User: The target is a DUF952 domain-containing protein from Brevundimonas.

Target sequence: MSAATAFKIIAADEWAAARVAGAYDGSAVDRADGYIHLSTTEQLAETARRHYAGRNDLRLLEVELALLGETVVWEAARGGALFPHIYGSLPTTAVVSEQVMTVSSAGEMTLGAEG

Starting nanobody sequence: QVQLVESGGGLVQPGGSLRLSCAASGFSDNEYSDMAMGWFRQAPGQGLEAVAAIGAGGGYTYYADSVKGRFTISRDNSKNTLYLQMNSLRAEDTAVYYCAAGGVNTKRPVPLLDYWGQGTLVTVSS

The predicted pose of the binder on its target:
Amino acid sequence: MSAATAFKIIAADEWAAARVAGAYDGSAVDRADGYIHLSTTEQLAETARRHYAGRNDLRLLEVELALLGETVVWEAARGGALFPHIYGSLPTTAVVSEQVMTVSSAGEMTLGAEG
Amino acid sequence: QVQLVESGGGLVQPGGSLRLSCAASGFSDNEYSDMAMGWFRQAPGQGLEAVAAIGAGGGYTYYADSVKGRFTISRDNSKNTLYLQMNSLRAEDTAVYYCAAGGVNTKRPVPLLDYWGQGTLVTVSS
């Protein structure tokens, strides 16, 4: 509850379409769960390892939580820790930075390469 | 010279269907396939509304709440064409529909929408 920003791991193709629309409606998993999943800085590496191993088509979005207001709800999830969830769409104007991201088959994330 | 040209608009009764097409030309090889595409609409006296968007690979789609379940966006990258299938049309769907493209360089932050079509009118009226 103390973080000013949180992170969204997103497929590059999904992010490109969201920029066209001005809003992101969530991944298939997000939509099935009913909210968009975010991770804190401390949660990010484990999220990447658990869910994105072997992906080389990702972006890491930094999201300014204050710009989302009450649509951000912190809820207990894996291991009892609180994770930020967005109930609704993520407006692209709430994204304050983005980076290229890959996650190795072993689950290690690499950030920032501009090709 | 890149051009986007919409077609398929017309007059239709409530509950009817239309399929819009957006033909893209003037893109270099594979350039169209690397772009995200979207449909926008503007009703008389209203602002521009994003209706649907689709990623370059066609796997991710976005829909405005007002059209979810009724409209389907798709693309055929071999024909450089974007489609909008509009079913169960309602009077409030009456608008000029525009296609647009963005995301010319996927290795850097995606810029604003770079290309727009001229629009095609859809009128839903009994």
């Amino acid at each position: 509850m103390s973080a000013a920003t949180a992170f969204k791991i997103i497929a590059a193709d999904e992010w490109a379409a969201a920029r066209v629309a001005g809003a992101y409606d969530g991944s298939a998993v997000d939509r099935a769960d009913g909210y968009i999943h975010l991770s804190t800085t401390e949660q990010l590496a484990e999220t990447a390892r658990r869910h994105y191993a072997g992906r080389n088509d990702l972006r890491l979005l930094e999201v300014e939580l204050a710009l989302l207001g009450e649509t951000v709800v912190w809820e207990a999830a894996r291991g009892g820790a609180l994770f930020p969830h967005i109930y609704g769409s993520l407006p692209t104007t709430a994204v304050v930075s983005e980076q290229v991201m890959t996650v190795s088959s072993a689950g290690e994330m690499t950030l920032g390469a501009e090709g | 010279q890149v051009q986007l040209v919409e077609s398929g608009g017309g007059l239709v009764q409530p509950g009817g269907s239309l399929r819009l097409s957006c033909a893209a030309s003037g893109f270099s090889d594979n350039e169209y396939s690397d772009m995200a595409m979207g449909w926008f609409r503007q009703a008389p006296g209203q602002g521009l509304e994003a209706v649907a968007a689709i990623g370059a690979g066609g796997g991710y789609t976005y829909y405005a709440d007002s059209v979810k379940g009724r409209f389907t966006i798709s693309r055929d990258n071999s024909k450089n064409t974007l489609y909008l299938q509009m079913n169960s049309l309602r009077a409030e769907d009456t608008a000029v529909y525009y296609c647009a493209a963005g995301g010319v360089n996927t290795k850097r932050p995606v810029p604003l929408l770079d290309y727009w079509g001229q629009g095609t009118l859809v009128t839903v009226s009994s």

Advisor: Every structure and outcome here, whether a gain, a loss or no change, is computed rather than measured.

User: The first trial is Y62K in the binder's CDR2. What does it do?

Advisor: Tyr62 rests against the target's Ala21 and Asp25. The replacement is predicted to be strongly deleterious. No reliable binding pose emerges. Lysine could in principle pair with Asp25, but its flexible chain probably cannot stand in for the ring's flat surface.

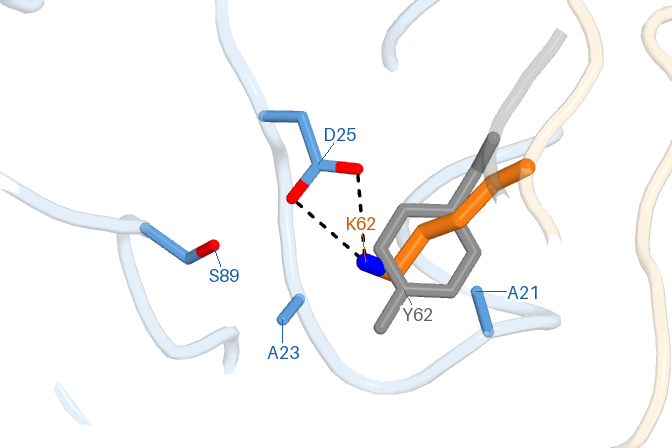
Y62K beside target Ala21, Ala23, Asp25 and Ser89, with the old side chain gray, the new one orange and target residues blue. The close-ups each come from a single predicted structure, whose polar contacts are dashed; the discussion ignores those that don't recur across predictions.

User: What about Y60P, in the same loop?

Advisor: Tyr60 lies against the target's Glu14, Ala17 and Tyr24, and hydrogen-bonds to Arg31 and the backbone of Asp25. Predicted affinity decreases sharply. The complex becomes uncertain, plausibly because proline has neither the aromatic ring nor the hydroxyl, and also constrains the backbone.

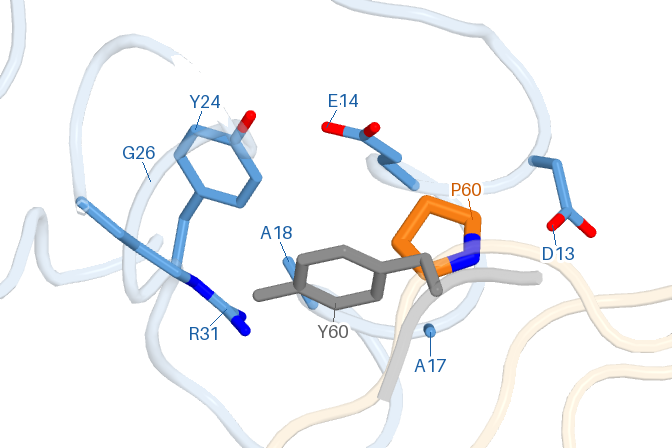
Y60P laid onto the earlier pose, near target Glu14, Ala17, Tyr24 and Arg31.

User: And Y60M?

Advisor: This removes the same tyrosine and its hydrogen bonds to target Asp25 and Arg31. The variant is expected to be a much weaker binder. It has no dependable pose, which suggests that hydrophobic length alone is not enough here.

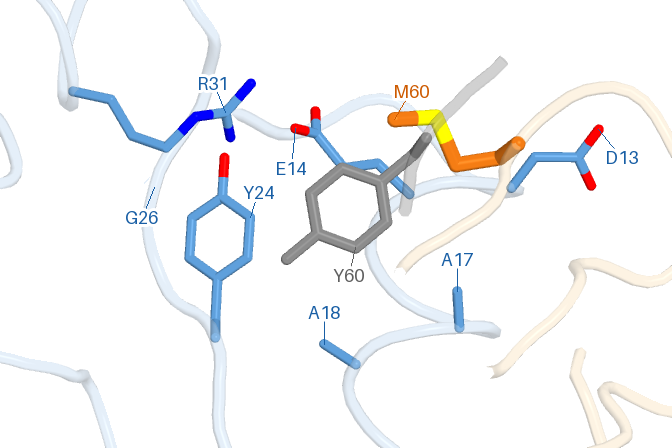
Y60M among target Glu14, Ala17, Tyr24 and Arg31.

User: How does G102I in CDR3 fare?

Advisor: Gly102 only grazes the target's Val20. The replacement is predicted to be neutral, so the starting sequence remains the working design. Ile102 meets target Ala16 and Val20, and binder Val104 reaches target Asp13, but binder Lys107 leaves target Gly115. The gains and the loss may offset each other.

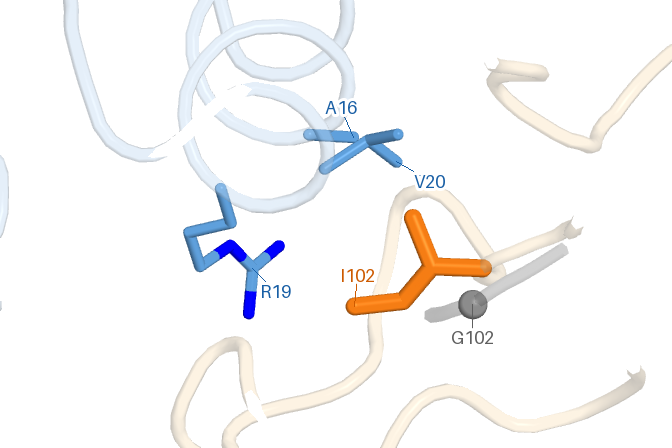
G102I with target Ala16, Arg19 and Val20.

User: What happens with A53V?

Advisor: Ala53, in CDR2, sits against target Val20. The variant ranks lower. Val53 touches the target's Ala17, Val20 and Ala21, while binder Lys107 loses target Gly115. Valine's branched side chain may crowd a spot that already fits a methyl group.

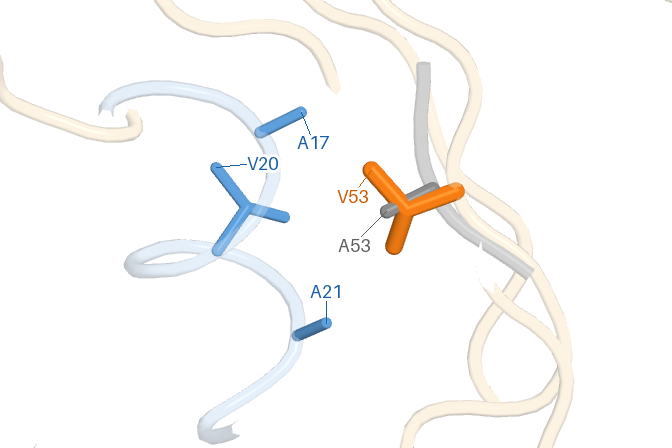
A53V with target Ala17, Val20 and Ala21.

User: What about Y62H together with P109Q?

Advisor: Tyr62 contacts target Ala21 and Asp25, whereas Pro109 in CDR3 has no consistent partner. The pair is predicted to impair binding. The pose is unresolved. Histidine's smaller, more polar ring may cover the patch less well, but the two effects cannot be separated.

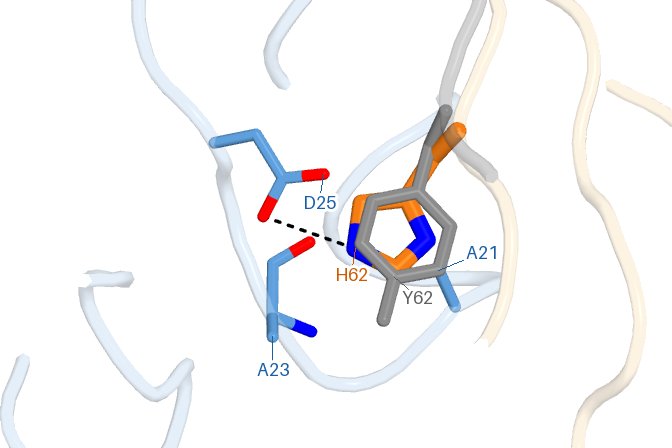
Y62H with target Ala21, Ala23 and Asp25.

User: And A36Y with K107L?

Advisor: Ala36 in CDR1 touches target Ala16, and Lys107 in CDR3 touches target Gly115. This variant ranks far lower. It cannot be placed reliably on the target. Tyrosine may be too large to lie against the helix, though losing the lysine could also matter.

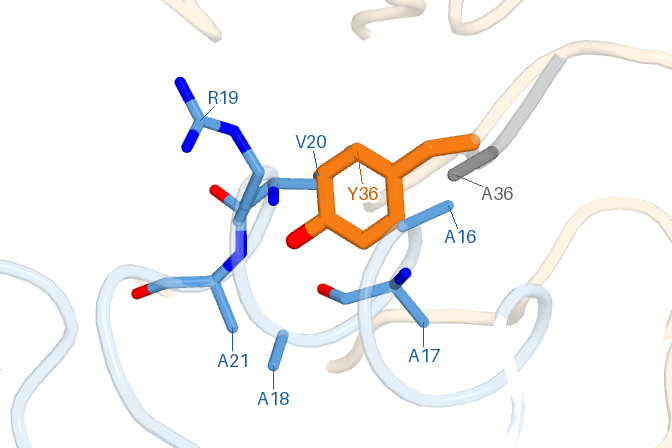
A36Y laid onto the earlier pose, beside target residues Ala16 through Ala21.

User: What does Y62V do?

Advisor: It takes away the ring that lies on target Ala21 and Asp25. Predicted affinity decreases. Val62 still reaches both residues, and binder Ala53 picks up target Ala17, so the contacts alone do not explain the drop. Perhaps valine covers less surface than tyrosine.

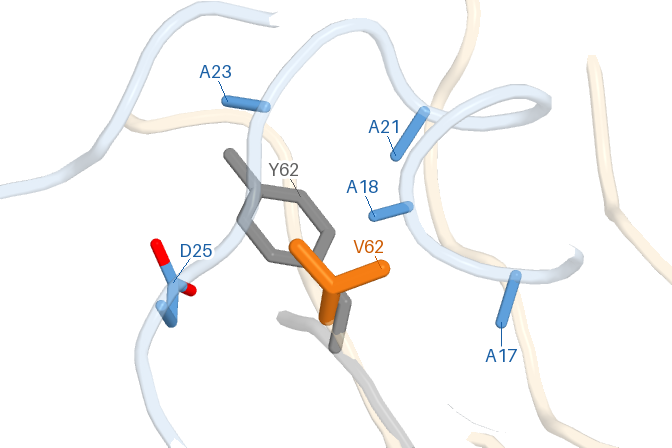
Y62V with target Ala17, Ala21, Ala23 and Asp25.

User: How about Y60D?

Advisor: Tyr60 bonds to target Arg31 and Asp25, with its ring beside Glu14, Ala17 and Tyr24. Aspartate is predicted to impair binding severely. No clear pose results. It is probably too short to reproduce those bonds, and target Glu14 may repel its charge.

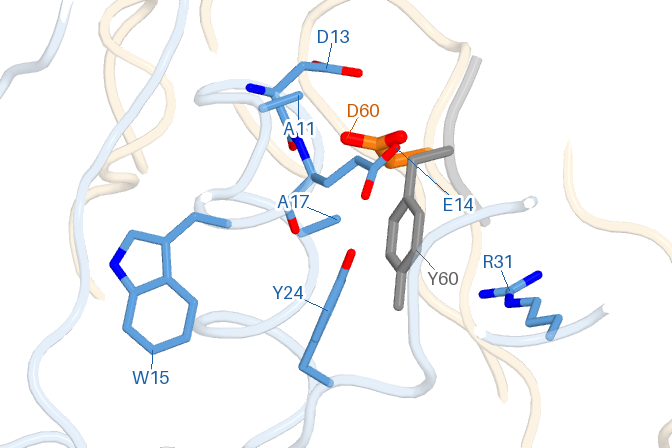
Y60D laid onto the earlier pose, near target Asp13, Glu14, Ala17, Tyr24 and Arg31.

User: What is the effect of G55K?

Advisor: Gly55, in CDR2, just brushes the target's Asp13 and Ala17. The replacement is predicted to be highly deleterious. The binder finds no settled position. Despite the acidic residues nearby, there may be no room for lysine where the loop runs so close to the helix.

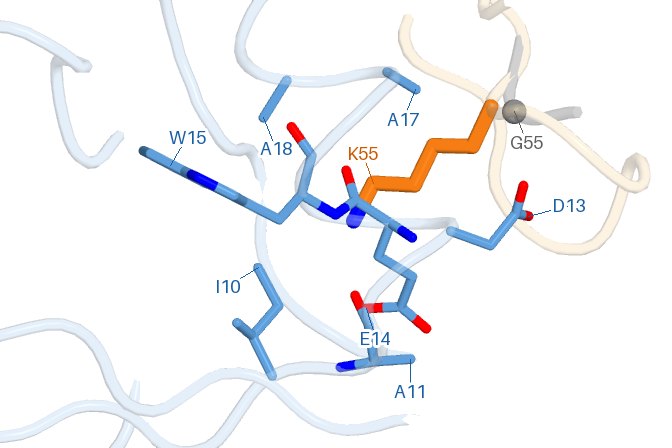
G55K laid onto the earlier pose, near target Asp13, Glu14, Trp15 and Ala17.

User: And G55I?

Advisor: The same glycine goes, with its faint contact to target Asp13 and Ala17. Predicted affinity decreases steeply. The pose is again uncertain. Since charged and hydrophobic side chains fare alike, the position probably depends on glycine's small size or backbone freedom.

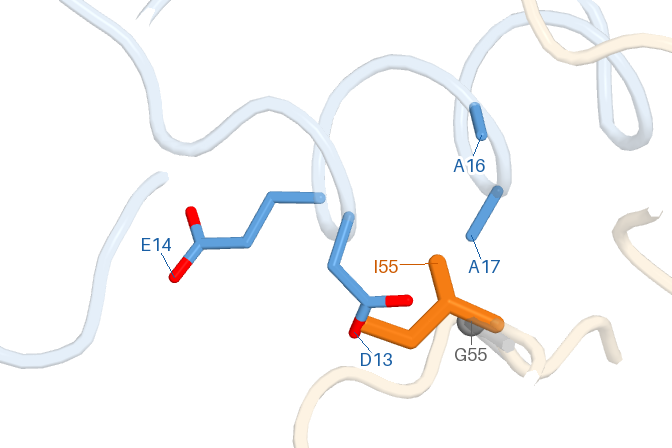
G55I laid onto the earlier pose, near target Asp13, Glu14, Ala16 and Ala17.

User: What comes of combining A53W and A56R?

Advisor: Ala53 touches target Val20, and the backbone of Ala56 hydrogen-bonds to target Asp13. The result is expected to be a far weaker binder. There is no trustworthy pose. Crowding by tryptophan would agree with the A53V trial, but arginine may contribute too.

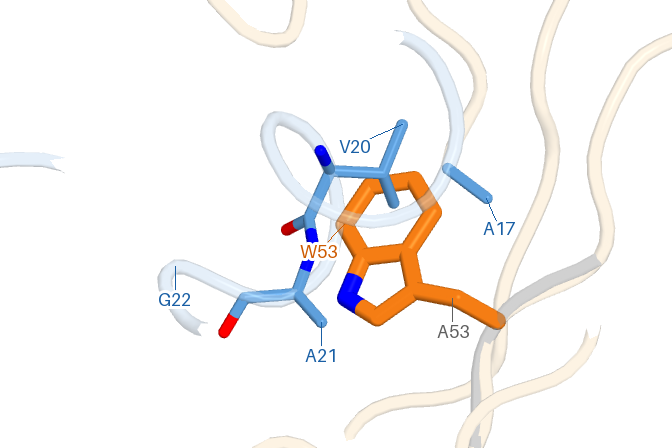
A53W laid onto the earlier pose, beside target Ala17, Val20, Ala21 and Gly22.

User: What about Y60W?

Advisor: Tyr60 sets its ring against target Glu14, Ala17 and Tyr24 while bonding to Asp25 and Arg31. The tryptophan variant ranks much lower. It lacks a well-defined pose, so aromatic character seems insufficient without tyrosine's shape and hydroxyl.

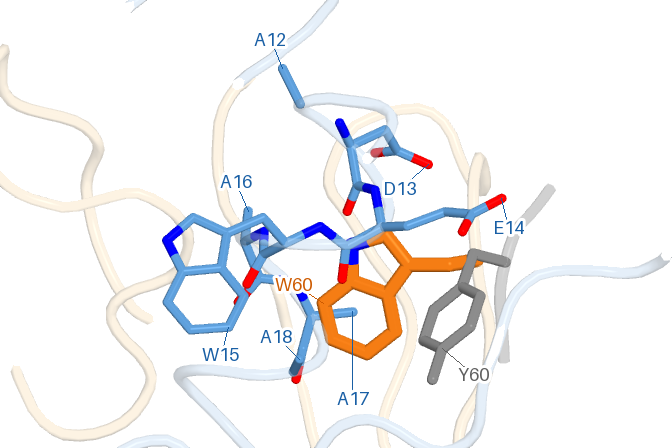
Y60W laid onto the earlier pose, beside target residues Ala12 through Ala18.

User: How does R108G fare?

Advisor: Arg108, in CDR3, makes no lasting contact with the target. The replacement is predicted to be beneficial, and this variant becomes the working design. The backbone of Gly108 hydrogen-bonds to target Arg19. Glycine may let the loop bend into place, and removing a positive charge may ease the approach to that arginine.

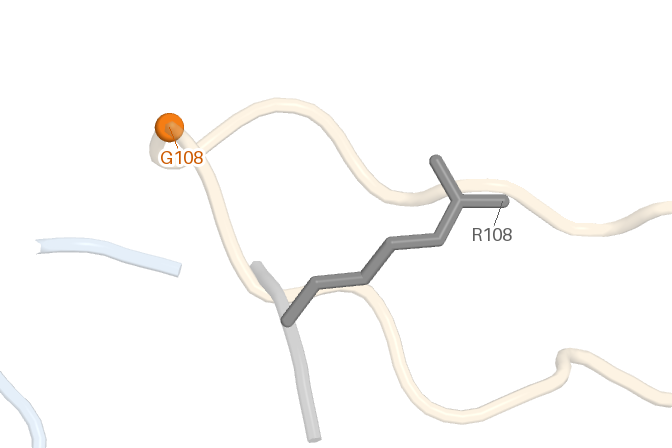
R108G with the old binder laid onto the new pose, and no target residue close enough to draw.

User: On that background, what do G57S and L112E do together?

Advisor: In the working design, Gly57 in CDR2 has only marginal contact with target Asp13, as does Leu112 in CDR3 with target Arg19. Predicted affinity increases, and both replacements are carried forward. Ser57 hydrogen-bonds to Asp13, while Glu112 has no stable partner. A hydroxyl suits a carboxylate, so the bond is a plausible cause, but neither replacement is tested alone.

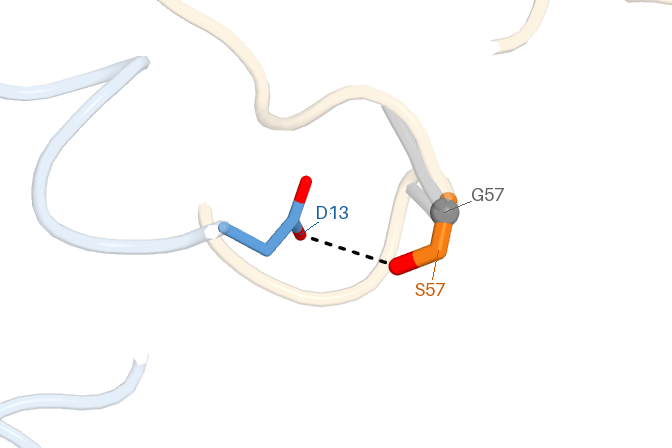
G57S with target Asp13.

User: What about A36Y with G103R?

Advisor: Ala36 now lies against target Ala16 and Ala17, and Gly103 in CDR3 skims Ala16. The pair is predicted to be strongly deleterious. No convincing pose remains. Both trials containing Tyr36 go this way, which points to crowding, although each includes another change.

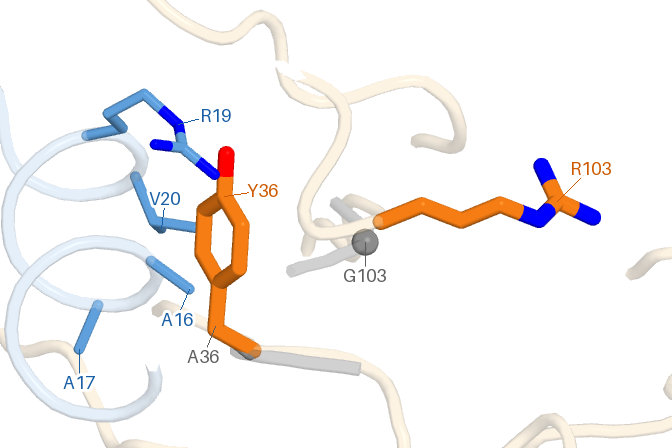
A36Y and G103R laid onto the earlier pose, near target Ala16, Ala17, Arg19 and Val20.

User: And A36S alone?

Advisor: The methyl group of Ala36 meets target Ala16 and Ala17. Serine is predicted to impair binding greatly. Ser36 keeps those contacts and hydrogen-bonds to the backbone of Ala17, but binder Ser57 loses its bond to target Asp13. Burying a hydroxyl in this nonpolar spot may cost more than the new bond returns, and may shift CDR2.

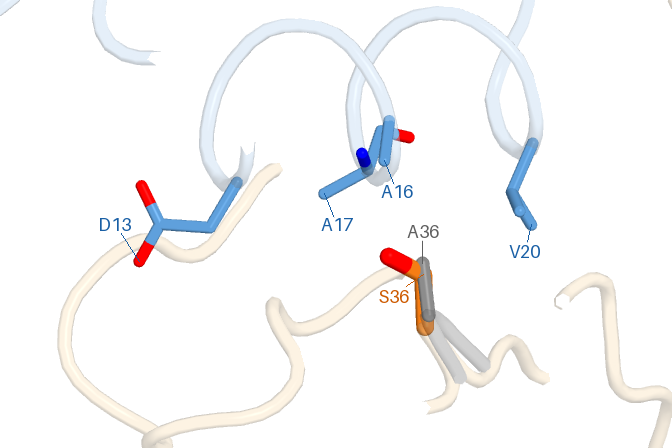
A36S with target Asp13, Ala16, Ala17 and Val20.

User: What does G102L do?

Advisor: Gly102 still makes only glancing contact with target Val20. The variant is expected to be a much stronger binder and becomes the working design. Leu102 nestles against target Arg19 and Val20, probably filling a gap with nonpolar surface. Isoleucine here is predicted to be neutral in the starting sequence, so the difference could reflect side-chain branching, the intervening replacements, or both.

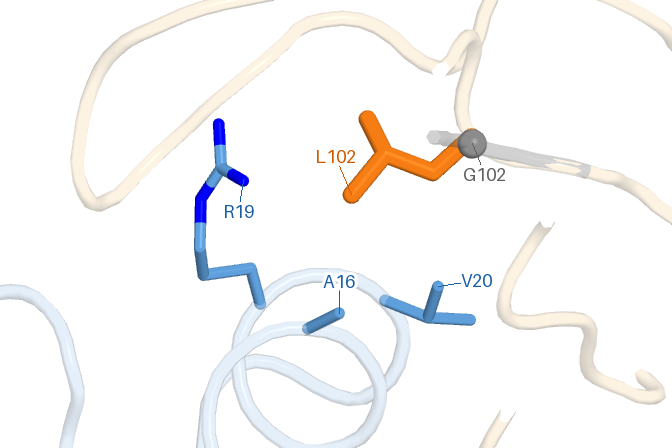
G102L with target Ala16, Arg19 and Val20.

User: Which design ranks highest overall?

Advisor: The one carrying G57S, G102L, R108G and L112E. It ranks far higher than the start, and its interface is predicted with confidence.

Final sequence: QVQLVESGGGLVQPGGSLRLSCAASGFSDNEYSDMAMGWFRQAPGQGLEAVAAIGASGGYTYYADSVKGRFTISRDNSKNTLYLQMNSLRAEDTAVYYCAALGVNTKGPVPELDYWGQGTLVTVSS

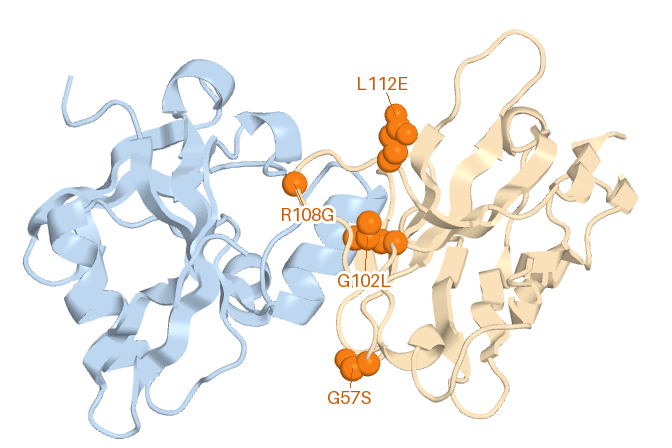
The whole final complex, with the target pale blue, the binder pale orange and side chains that differ from the start as orange spheres.

User: What does this target want from a binder?

Advisor: The predictions favor a close, largely nonpolar fit over the target helix bearing Ala16, Ala17, Val20 and Ala21. The binder's Phe40, Ala53, Leu102 and Leu113 gather around target Val20, and its Ala50 meets target Ala21. Leucine is favored at binder position 102, whereas Ala36, Ala53 and Gly55 do best left small, with even serine disfavored at 36.

Beside that patch, they favor tyrosine at binder positions 60 and 62. Tyr60 combines packing with hydrogen bonds to target Asp25 and Arg31, and Tyr62 covers target Ala21, Ala23 and Asp25. Polar contacts complete this edge: binder Ser57 and the Ala56 backbone bond to target Asp13, the binder's Thr61 backbone bonds to target Arg31, and binder Lys68 forms a salt bridge with target Asp25.

In CDR3, the predictions favor glycine over arginine at 108. In the final model, the backbones of binder Thr106 and Gly108 bond to target Arg19, binder Pro109 lies on target Trp15, Thr92 and Val95, and binder Val110 touches target Thr93. The changes to avoid, by these predictions, are replacing either tyrosine, adding bulk at 36, 53 or 55, and placing a polar group at 36, even when it brings a new hydrogen bond.